The target was mitochondrial amidoxime reducing component 2 from Sauria, possibly a single domain of it: MGFVKIAYPDCSPVMIISEASLEDLNTRLEKKVKIQNFRPNILVTGCSAFEEDSWDEICIGSVEMKGTVGCPRCILTTIDPETGIMDRKEPLETLKSYRLCDLSEQYLYKSSPLFGWYFEDTFFTLTGW

The starting antibody Fv, numbered sequentially along its heavy (HC) and light (LC) chains, was: VH: DVQLQESGPGLVKPSQSLSLTCTVTGYSINPRDSRNWIRQFPGNKLEWMGYIRHGEPPVYNPSLKSRISITRDTSKNQFFLQLNSVTTEDTATYYCAIYGITAEYWGQGTLVTVSA VL: DIVLTQSPTIMSVSPGEKVTLTCSASSSLDGYPIYWYQQKPGSSPKVWIYSTSYLASGVPARFSGSGSGTSYSLTISSMEAEDAASYFCLQAKDQTMTFGGGTKLELK

All structures and binding changes described here were computed, and none was checked by experiment.

Step 1 combined HC R32->Y, HC I101->V, LC Y35->L and LC Y50->K. HC R32 had hydrogen-bonded to the target's G67 backbone, and HC I101 had packed against target R99, L114 and W117. The LC tyrosines had bonded to target Q106 and the S97 backbone, respectively. The variant underperformed in silico, so the starting design remained the template. HC Y32 spread over more target surface and HC V101 kept its partners, but both LC hydrogen bonds disappeared. Lost polar contacts may have contributed, although no edit was isolated.

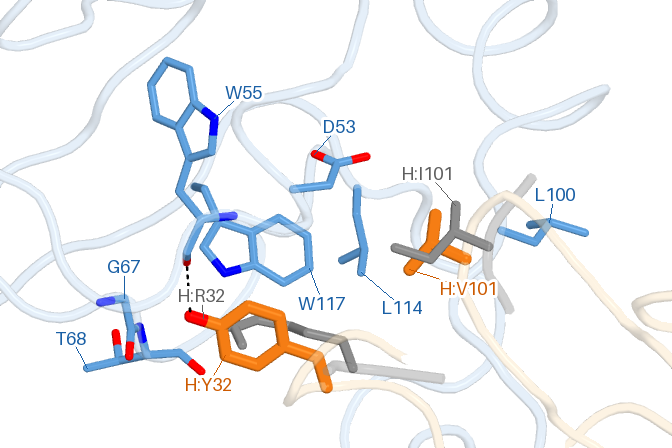
HC R32->Y and HC I101->V near target G67, L114 and W117, with old side chains gray, new ones orange and target residues blue. In every panel, a dashed line is a polar contact in that particular model; the discussion ignores those that don't recur across predictions.

Step 2 again replaced HC R32, which lay against target G67 and W117, using HC R32->V alongside LC D30->W and LC Y32->Q. Both LC residues had touched target K110, and the tyrosine also Q106 and Y107. The set was computed to be strongly unfavorable. No reliable binding pose emerged, perhaps because two separate patches were disturbed at once.

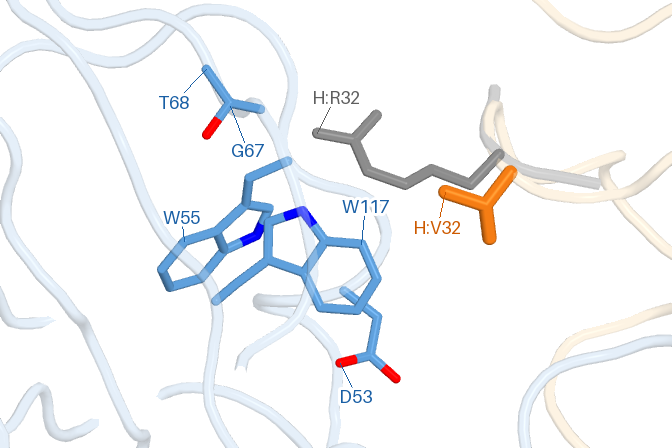
HC R32->V, overlaid on the template's pose, near target W55, G67 and W117.

Step 3 tested LC Y50->G alone, removing a framework ring that packed on target L100 and bonded to the S97 backbone. The edit was predicted to be neutral and was not kept. Glycine made no stable contact, suggesting that the tyrosine contributed little overall.

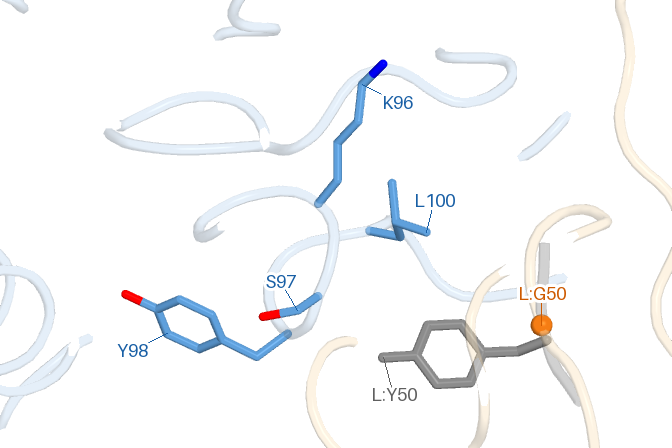
LC Y50->G beside target S97 and L100.

In step 4, HC G100->R lengthened a CDR-H3 residue that only grazed target D102. This design came out ahead in the prediction and became the template. The arginine still scarcely reached D102. HC R32 gained a bond to the target's W55 backbone, while HC H54 and LC Y50 lost theirs. A positive charge may suit this acidic neighborhood, but the contacts did not explain the gain.

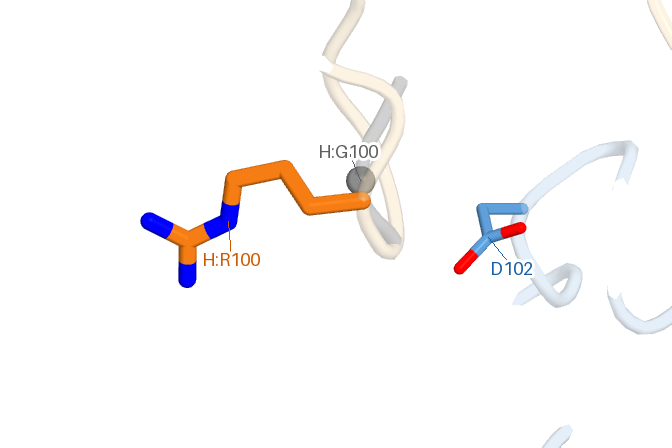
HC G100->R beside target D102.

Step 5 introduced HC Y99->E, LC Y32->N and LC A92->I. HC Y99 had rested on target D102 and L103, LC Y32 on Q106, Y107 and K110, and LC A92 on Q106. The combination was predicted to be severely deleterious, and no dependable pose was found. Plausibly, a carboxylate at HC 99 repelled D102 and covered the hydrophobic L103 poorly.

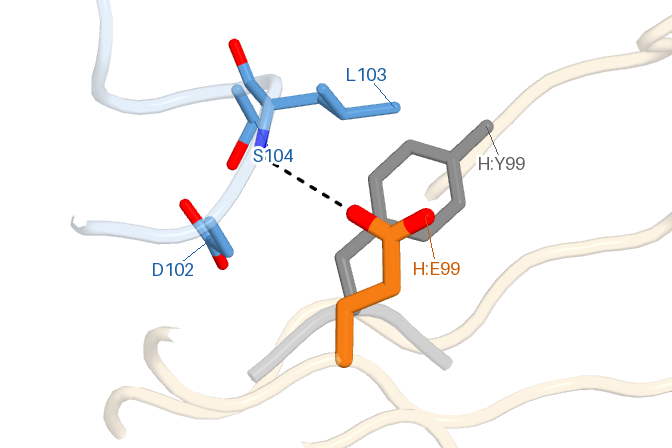
HC Y99->E near target D102 and L103.

Step 6 made HC S34->E, HC R53->K, HC E104->G and LC Y54->F. HC S34 and HC R53 had bonded to target S104, the arginine also forming a salt bridge with D102. HC E104 had brushed target L103, and LC Y54 had bonded to E93. The variant fell far behind in the prediction and could not be placed with confidence. Adding an acid near D102 while removing the guanidinium and hydroxyl groups may have dismantled the polar network.

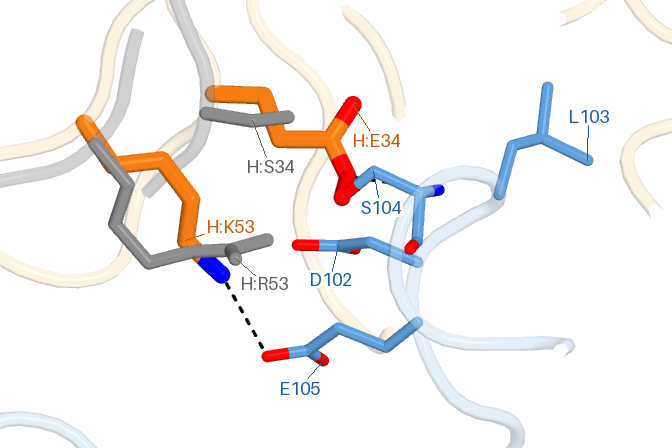
HC S34->E and HC R53->K near target D102, S104 and E105.

Step 7 comprised HC G55->R, HC Y99->F and LC Y35->T. The glycine, in CDR-H2, had no lasting contact, whereas both tyrosines packed on target L103. The result outperformed the template in silico and replaced it. HC R55 formed salt bridges with target D56 and E57, despite the like charge of nearby K66, and HC R53 gained one with E105. HC F99 preserved the ring packing, while LC T35 hardly reached L103. Charge pairing was the likeliest source of the gain.

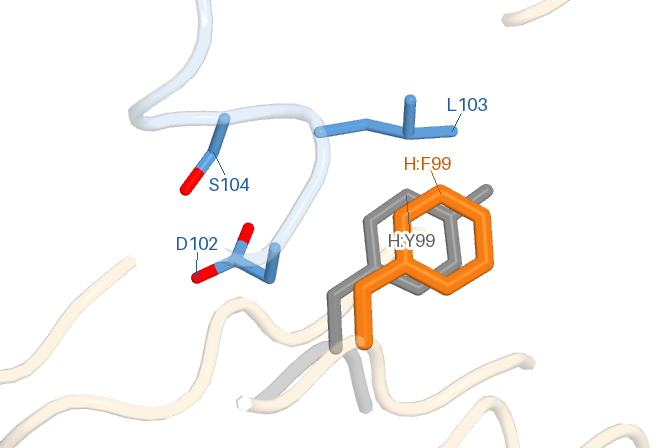
HC Y99->F beside target D102 and L103.

Step 8 paired HC I101->Y, at a residue packing on target R99, with LC Y32->N, at the ring spanning Q106, Y107 and K110. The pair was computed to be favorable and was carried forward. HC Y101 bonded to target D53 and lay along R99, L100 and C101. LC N32 retained only K110, but HC T102, LC P33 and LC Y50 gained hydrogen bonds, which may have outweighed the lost packing.

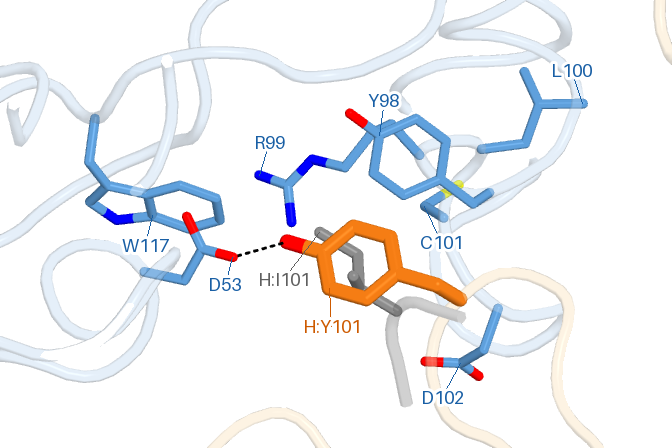
HC I101->Y among target D53, R99, L100 and C101.

Step 9 applied HC D33->Y to a CDR-H1 residue with no persistent target contact. It underperformed in silico and was set aside. The ring only skimmed target D102. Neighboring HC R32 lost a salt bridge with E105, although it and HC N30 gained bonds to the D53 backbone, so the contacts offered no clear cause.

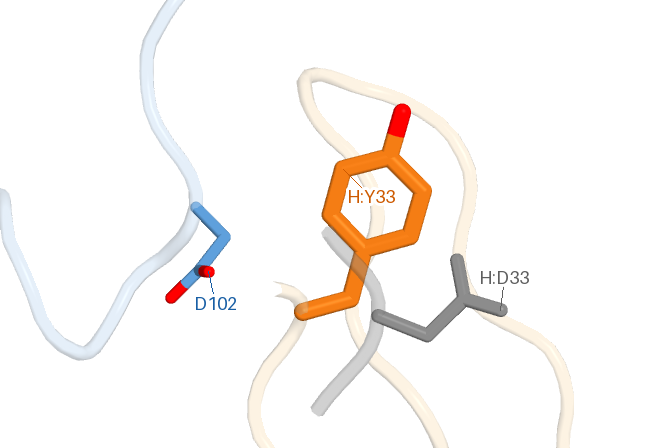
HC D33->Y near target D102.

Step 10 repeated HC D33->Y together with HC R100->G, HC Y101->I and LC G31->S. HC D33 had no steady partner, HC R100 grazed target D102, HC Y101 engaged D53 and R99 through C101, and LC G31 brushed K110. The set was predicted to be beneficial and became the template. HC I101 returned to target R99, L114 and W117, and LC S31 packed on K110. HC Y33 and HC G100 touched the target only lightly. The contacts around HC Y33 shifted much as in step 9, suggesting that the other edits, or their interplay with it, made the difference.

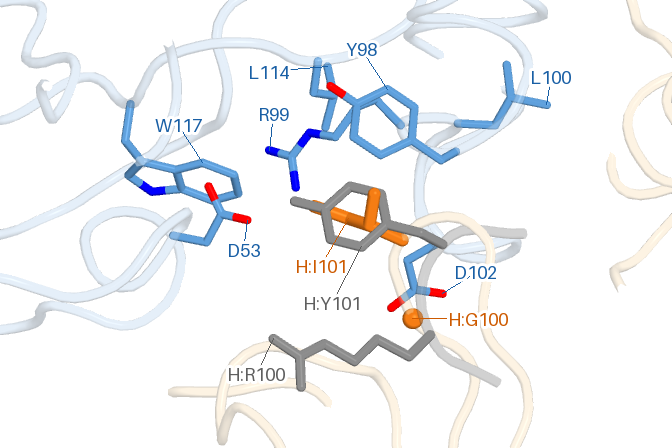
HC Y101->I and HC R100->G near target R99, D102, L114 and W117.

Step 11 made HC R53->T, HC G100->V and LC S31->Q. HC R53 had bridged target D102 and E105 and bonded to S104, HC G100 had skirted L100 through D102, and LC S31 had touched K110. The variant came out far behind in the prediction. LC Q31 kept its contact, but HC V100 had no stable one and HC T53 merely brushed S104. The short, uncharged threonine could not pair with the acids, which probably explained much of the loss.

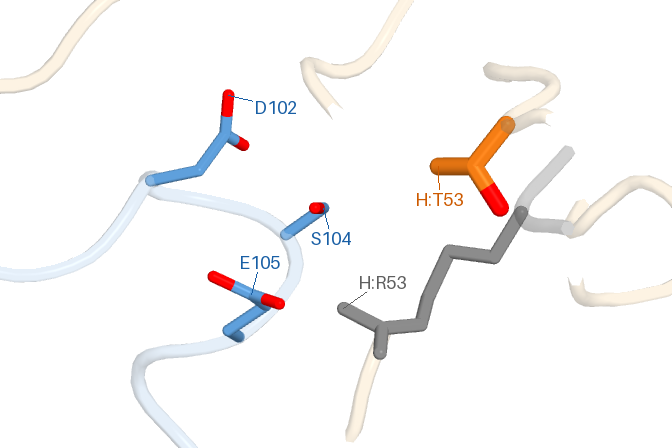
HC R53->T facing target D102, S104 and E105.

Step 12 combined HC F99->Y, HC G100->A and HC T102->F. HC F99 had packed on target L103, HC G100 had grazed L100 through D102, and HC T102 had bonded to the backbone of Y98, R99 and L100. These edits were computed to be highly unfavorable. HC Y99 kept L103 and HC A100 stayed peripheral. HC F102 packed on target F50, Y98 and R99 without the hydrogen bonds, suggesting that added bulk could not replace them.

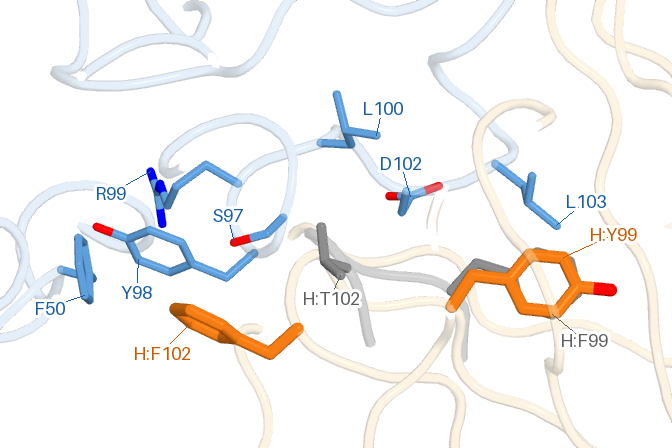
HC T102->F and HC F99->Y near target Y98, R99, L100 and L103.

Step 13 comprised HC F99->Y, HC I101->F, LC N32->Y and LC M97->I. The old residues had touched, respectively, target L103; R99, L114 and W117; K110; and L103 and S104. The design underperformed markedly in silico. All three new rings gained contacts, but LC I97 barely reached L103, and the bonds from HC S34 to target D102 and from LC P33 to Q106 vanished. A looser grip on this central stretch may have been responsible.

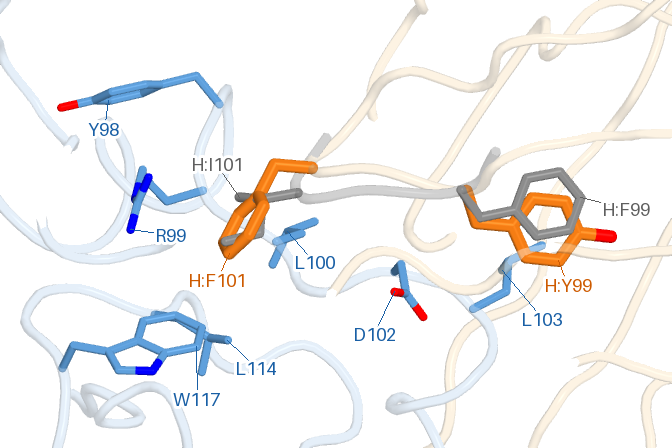
HC I101->F and HC F99->Y near target L100, L103, L114 and W117.

Step 14 paired HC S34->G with HC F99->L. The serine had bonded to target D102 through both side chain and backbone, and the phenylalanine had packed on L103. The pair was predicted to be deleterious and was dropped. HC G34 kept only the backbone bond. HC L99 held L103 and added a backbone bond, but HC I101 lost target R99 and W117. Both the hydroxyl and the ring may have helped seat the loops.

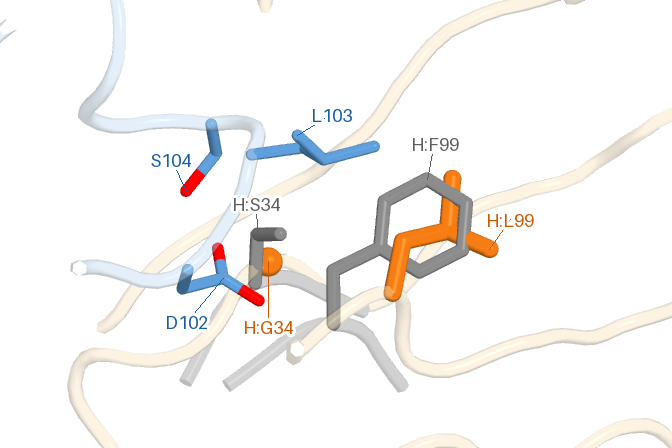
HC S34->G and HC F99->L near target D102 and L103.

The best design came from step 10 and far outperformed the start in silico, with a confidently modelled interface. It carried HC D33->Y, HC G55->R, HC Y99->F, LC G31->S, LC Y32->N and LC Y35->T: VH: DVQLQESGPGLVKPSQSLSLTCTVTGYSINPRYSRNWIRQFPGNKLEWMGYIRHREPPVYNPSLKSRISITRDTSKNQFFLQLNSVTTEDTATYYCAIFGITAEYWGQGTLVTVSA VL: DIVLTQSPTIMSVSPGEKVTLTCSASSSLDSNPITWYQQKPGSSPKVWIYSTSYLASGVPARFSGSGSGTSYSLTISSMEAEDAASYFCLQAKDQTMTFGGGTKLELK

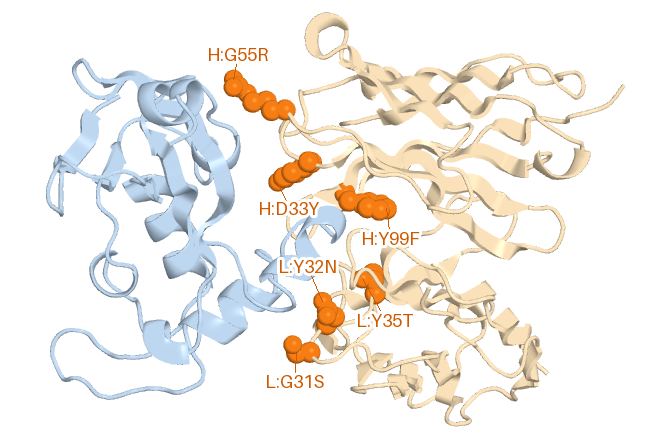
The final complex, with the target pale blue, the binder pale orange and side chains differing from the start as orange spheres.

Overall, the predictions favored arginines at HC 32, 53 and 55, facing the target's acidic D56, E57, D102 and E105. They favored small hydroxyl side chains at HC 34 and 102, bonding to target D102 and the Y98 to L100 backbone. Hydrophobic cover came from HC F99 and LC M97 on target L103 and from HC I101 on L114 and W117. Small polar residues sufficed at LC 31 and 32 beside target K110, and the LC Y50 ring appeared dispensable. The predictions argued against acids near target D102, against replacing HC R32 or HC R53, and against trading hydrogen bonds for bulk. Most edits were tested in groups, so these preferences remain inferences.